Redesigning a minibinder for a RelE/ParE family toxin

The target is a type II toxin-antitoxin system RelE/ParE family toxin from Actinomycetes.

Target sequence: MPITVIETPVAVAQVAALRGPSKRAYEHFLDELSHRACAALSYRVTGPEPLPRLCVRHLWGADRVVVAFNDADSAYVLLVGPHDTDPDQDVYELLYRLAGVRPSDSTKRTKPSCCDPSTGTTPTAETQIVDDLCRRARVISRSRRRF

Starting binder sequence: MSARLRRAAAELYRRAARSGAPAPRTTPEPPSEEYHEVAVIDGGNVVIFVFESRDGKLPASMNVNGDLWRIVR

This is the structural model for those sequences.
């Protein structure tokens, strides 16, 4: 059963900046996500809560998509951006800033599957966690270029 | 509008309300041929959001208090 996929305001802007192979890969990913849910994602984000409730897909090149599942029937695209050595450009650094936590050295190298390994089910982010992440992302986006 | 789209729009509205957002700074302009507007009173404030769809299909946009969300599948 296809699930509903929603882009947050920050993700809307990030997706609009995608070009060429990354944009095409993103459109194919959206189809895959809607039909396969957690199976469309490469791994969970490792680290303290709320990071393990979030999943990542590698798109094209350095581009990544970060997803939070709201429930069995819906998912949010939280962030779309590159994995970059410049922390001001890096999607993971942005994610950690928005979440207010960071993984430890050893847990950063673990990439567990997005689907729960024992049940095969989608990780579900609590509504408050998703709201907090979306709110913080909106504030950063609005303050950069708004009058 | 499908039941999934209606549910997603209602969910996004509730998220905006939980953030303590006041009434929108401006009423969103309806730039598409298909347009739905809902006004809801929340804690003494009127909140307006605009639900837009091209040809009645996905993707659809929802502007909630000035923030643009998209329902893409």

Every target-binder complex here is a computed model, and every binding outcome is a prediction rather than a measurement.

Variant 1. Honestly, the R25W+D67I mutant looks like a step backward in predicted binding. Binder loop position 25 makes no lasting contact with either side chain. On the binder's fourth strand, D67 rests against target P9 and R138 and forms a salt bridge with the latter. Isoleucine keeps the packing but cannot pair with the charge, which probably explains the loss. The starting sequence remains the working design.

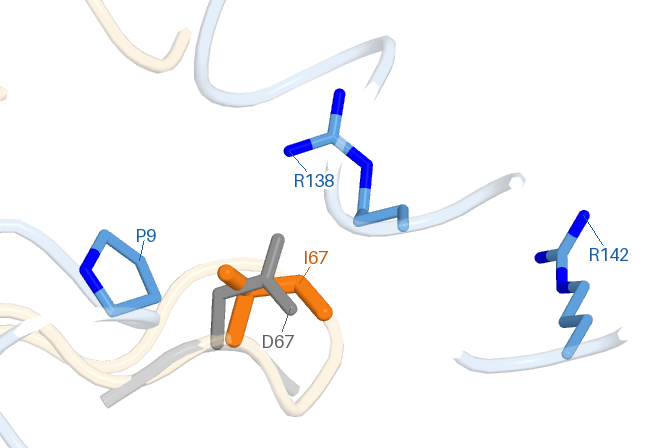
D67I beside target P9, R138 and R142, with the old side chain gray, the new one orange and target residues blue. Only one of the repeated predictions is pictured each time, with dashes for its possible hydrogen bonds; the text goes by what most predictions agree on, which may be fewer bonds.

Variant 2. As a result of R25D+A60P+I71V, predicted affinity decreases sharply. Beforehand, binder R25 and A60 have no stable contacts, and I71 only grazes target T4, V5 and I6. The variant cannot be placed reliably on the target. Proline may disrupt the binder's third strand, since it lacks a backbone amide hydrogen, but no swap is tested alone.

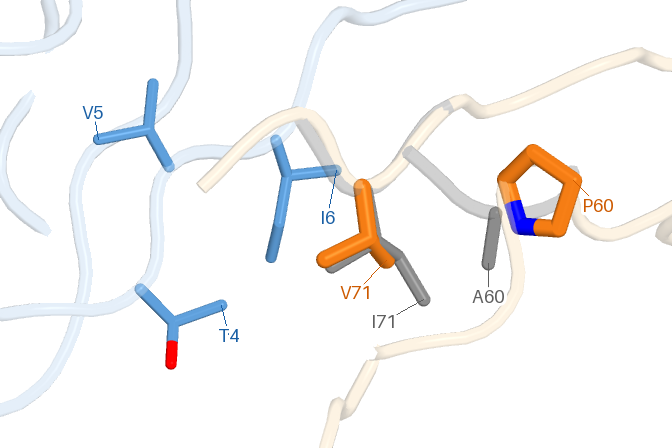
I71V and A60P, with target T4, V5 and I6.

Variant 3. The R7K+L12K+L68M variant's affinity is estimated to be lower than that of the working design. In the binder's helix, K7 loses a glancing contact with target D71 and D73, and K12 gives up leucine's packing against target I6. On the fourth strand, M68 only brushes target V12, where leucine sat snugly. The binder shifts, and its E11 and R15 lose their hydrogen bonds to target Y76. Poorer hydrophobic packing is a plausible cause.

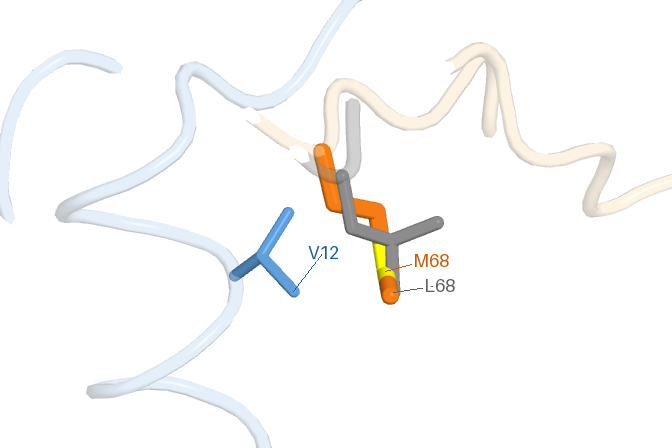
L68M beside target V12.

Variant 4. The E11I+I71R mutant looks like a setback in the predictions. Isoleucine at binder helix position 11 cannot make glutamate's hydrogen bonds to target N70 and Y76, and finds no replacement contact. Binder R71 does settle against target T4, but the pose moves, separating binder L12 from target I6 and binder R15 from target Y76. The loosened helix seems to outweigh the new contact.

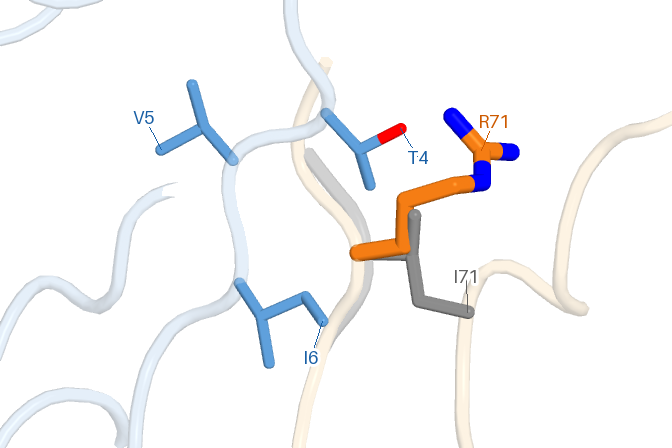
I71R beside target T4, V5 and I6.

Variant 5. As a result of V47R+R73A, predicted affinity increases greatly. Position 47, on the binder's second strand, has no lasting contact before or after. The binder's terminal R73 formed salt bridges with target E27 and D31 and leaned on target L30 and S34. Alanine drops these but retains packing and backbone hydrogen bonding with target V5. Target I6 gains binder W69 as a partner and loses L12. A small residue may let the strand seat better, though the contacts do not readily explain so large a gain, and either swap could be responsible. Both enter the working design.

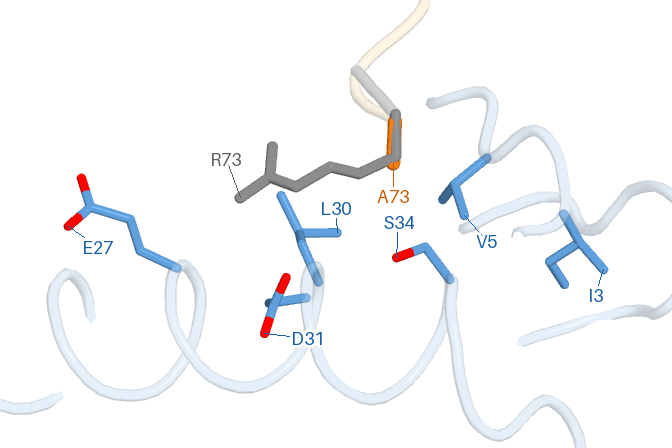
R73A among target V5, E27, L30, D31 and S34.

Variant 6. The R4G+R15W+A73G variant's affinity is estimated to fall below that of the working design. The glycines remove packing against target T4 and V5, respectively, although the backbone bond to V5 survives. In the binder's helix, W15 hydrogen-bonds to target D131 and touches C134, but forfeits arginine's salt bridge to D131 and hydrogen bonds to target Y76 and T127. These losses and glycine's flexibility could all contribute.

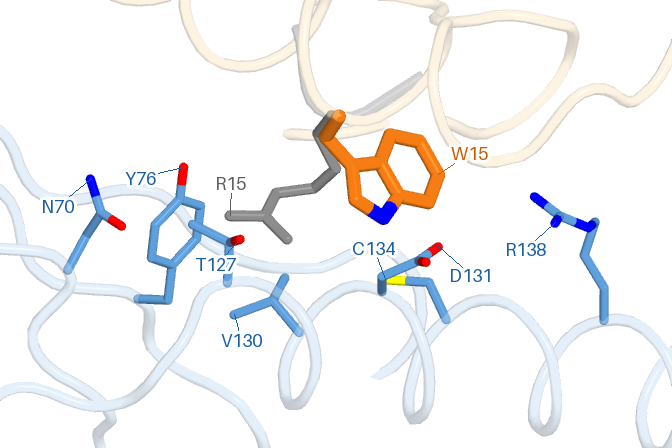
R15W among target Y76, T127, V130, D131 and C134.

Variant 7. Honestly, the E11I+A21E mutant looks like an improvement in modelled affinity. Binder loop position 21, previously without a partner, now forms a salt bridge with target R138. Binder I11 trades hydrogen bonds to target N70 and Y76 for hydrophobic contact with target I6, which binder L12 also regains. E11I was part of a loss in variant 4, so its value may depend on context, or E21 may supply the gain. The working design takes both swaps.

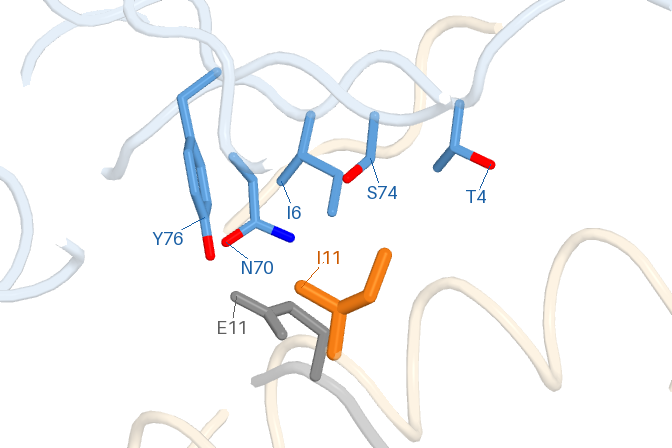
E11I among target T4, I6, N70 and Y76.

Variant 8. With E33R+V40L, computed affinity drops steeply. Neither binder position, 33 in a loop or 40 in the first strand, engages the target before or after. Elsewhere, binder I71 leaves target I6, while binder I11 and S19 pick up packing. These contacts do not account for the size of the drop.

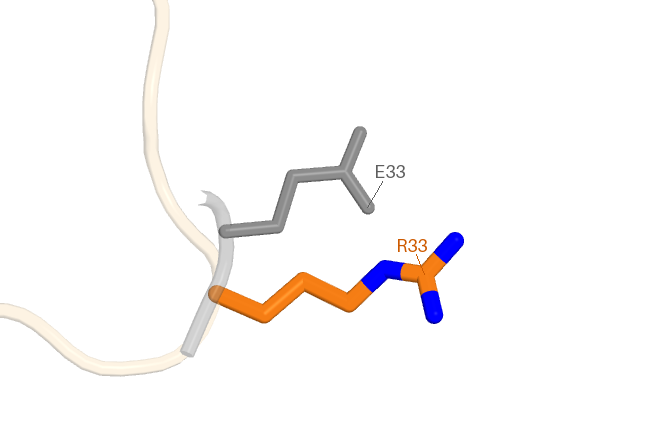
E33R, with the old binder laid onto the new pose and no target residue near enough to draw.

Variant 9. The W69I+V72Y+A73F variant's affinity is estimated to be far lower than that of the working design. All the swaps lie on the binder's fourth strand, and no trustworthy complex emerges. W69 had spanned target I6, T8, P9, Y76, V130 and C134, while V72 and A73 paired with the backbone of target V5. Isoleucine probably cannot fill the space of the broad indole ring, and phenylalanine may crowd the strand's end.

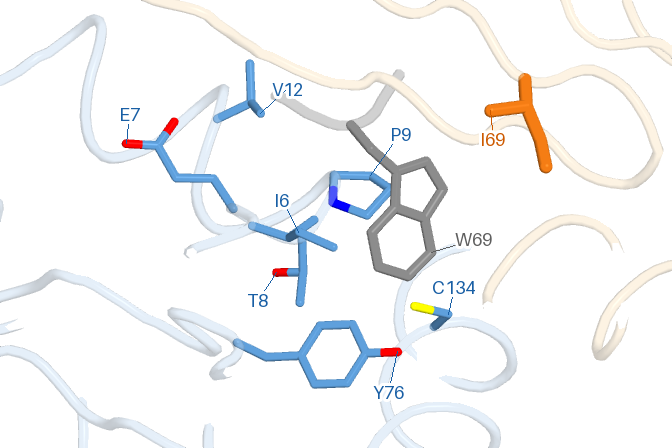
W69I laid onto the earlier design's pose, with target I6, T8, P9, Y76 and C134.

Variant 10. The R70A+V72Y mutant looks like a wash for predicted binding. Binder A70 loses arginine's salt bridge to target E7 but keeps the backbone bond. Binder Y72 preserves valine's contacts with target V5, E7 and L30 and adds a hydrogen bond to E7, perhaps compensating, while binder A73 lets go of target V5. Tyrosine's acceptability here suggests that the other swaps drove variant 9's result. The working design is unchanged.

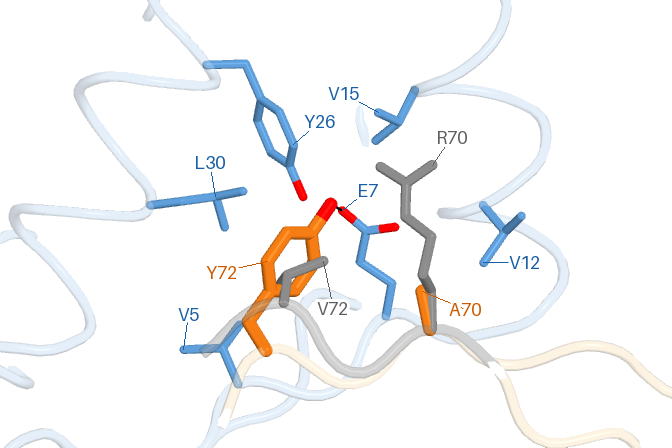
V72Y and R70A, with target V5, E7, V12 and L30.

Variant 11. As a result of R15V+D67E, predicted affinity decreases greatly. Binder E67 maintains the salt bridge to target R138, whereas binder V15 loses the one to target D131 and hardly reaches the surface. Binder R18 also loses its hydrogen bond to target T127. Short, branched valine suits helices poorly and is a likely culprit, although the longer acid at 67 may matter too.

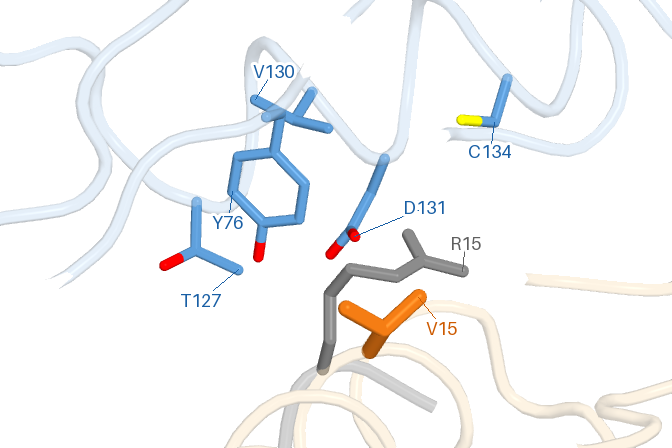
R15V beside target Y76, T127 and D131.

Variant 12. For D67Y+I71Y, estimated affinity is far below that of the working design. The swaps replace the binder's aspartate facing target P9 and R138 and its isoleucine against target I6. Modelling finds no dependable pose, so the new contacts are unknown. Losing the charge pair while adding bulky rings may unseat the strand.

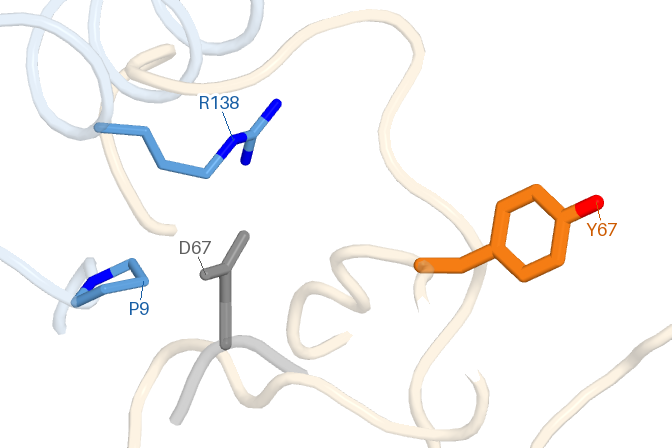
D67Y laid onto the earlier design's pose, with target P9 and R138.

Variant 13. Honestly, the D67R+A73S mutant looks like a large step backward in predicted affinity. Again the binder's placement is uncertain. Serine is a modest change beside target V5, but arginine at binder position 67 puts a positive charge where an acid paired with target R138. Repulsion is the likelier explanation.

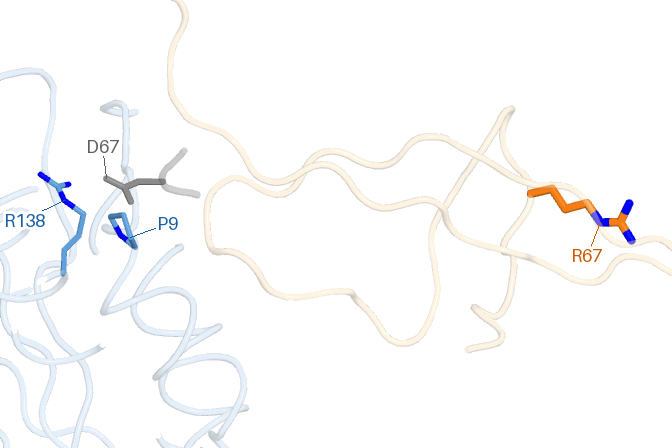
D67R laid onto the earlier design's pose, with target P9 and R138.

Variant 14. After R15Q+E29D, predicted affinity holds. Binder Q15 surrenders the salt bridge to target D131 and only skims that residue and Y76, while binder loop position 29 stays out of contact. A new salt bridge between binder E21 and target R142 may offset the loss. The variant is not carried forward.

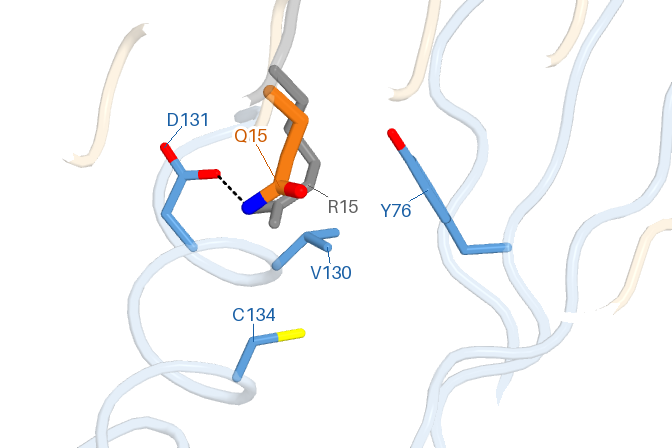
R15Q beside target Y76, V130, D131 and C134.

Variant 15. The R14A+R15Q+S61Y variant's affinity is estimated to be higher than that of the working design. This time binder Q15 replaces the salt bridge to target D131 with a hydrogen bond to target Y76 and packing against C134. Binder position 14 still has no steady partner, and Y61, on the third strand, now lightly touches target V12. Binder E21 again reaches target R142. Since R15Q came with no gain in variant 14, helix-favoring A14 or the larger Y61 may help position it. All three swaps join the working design.

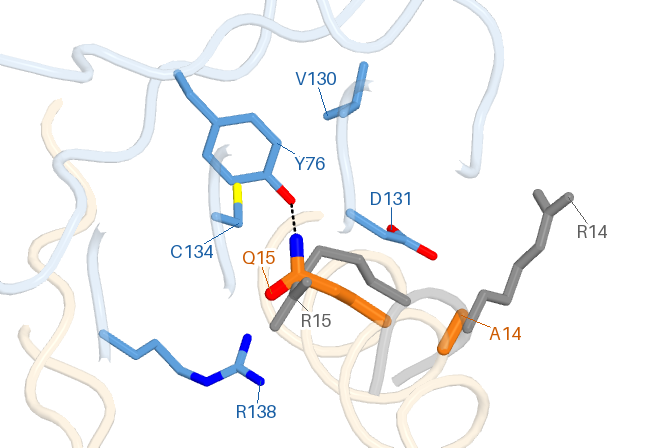
R15Q and R14A, with target Y76, D131, C134 and R138.

Variant 16. The L12I+R70D mutant looks like a major setback for modelled binding. Binder I12 still lies against target I6. Binder D70 keeps its backbone bond to target E7, but turns a salt bridge into a close meeting of negative charges. Binder Q15 also switches its hydrogen bond from target Y76 to R138. Alanine at 70 was tolerated alongside V72Y, so repulsion probably costs more than simply losing arginine.

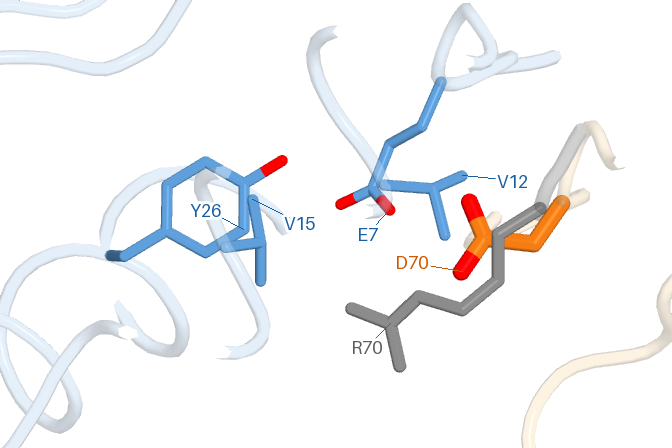
R70D beside target E7, V12, V15 and Y26.

The best design overall is variant 15, which carries E11I+R14A+R15Q+A21E+V47R+S61Y+R73A and is predicted to bind far better than the start.

Final binder sequence: MSARLRRAAAILYAQAARSGEPAPRTTPEPPSEEYHEVAVIDGGNVRIFVFESRDGKLPAYMNVNGDLWRIVA

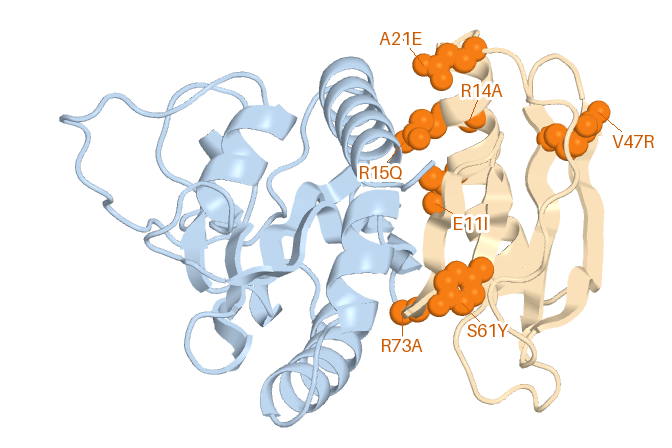
The final complex, with the target pale blue, the binder pale orange and side chains that differ from the start as orange spheres.

The predictions favor a binder whose fourth strand pairs with the backbone of target V5 and E7 through positions 70, 72 and 73. Along that strand they favor aspartate at 67 facing target R138 and R142, tryptophan at 69 reaching target P9, Y76 and C134, arginine at 70 opposite target E7, hydrophobic residues at 71 and 72, and a small alanine at 73. In the binder's helix, nonpolar residues at 8, 11 and 12 cover target T4 and I6, glutamine at 15 hydrogen-bonds to target Y76, and arginine at 18 pairs with target D131. An acid at loop position 21 further complements the target's arginines.

Because the swaps came in groups, individual preferences remain inferences. The predictions argue against removing or reversing the charge at binder position 67, shrinking W69, or placing an acid at 70, lysine at 12, valine at 15 or proline in the third strand.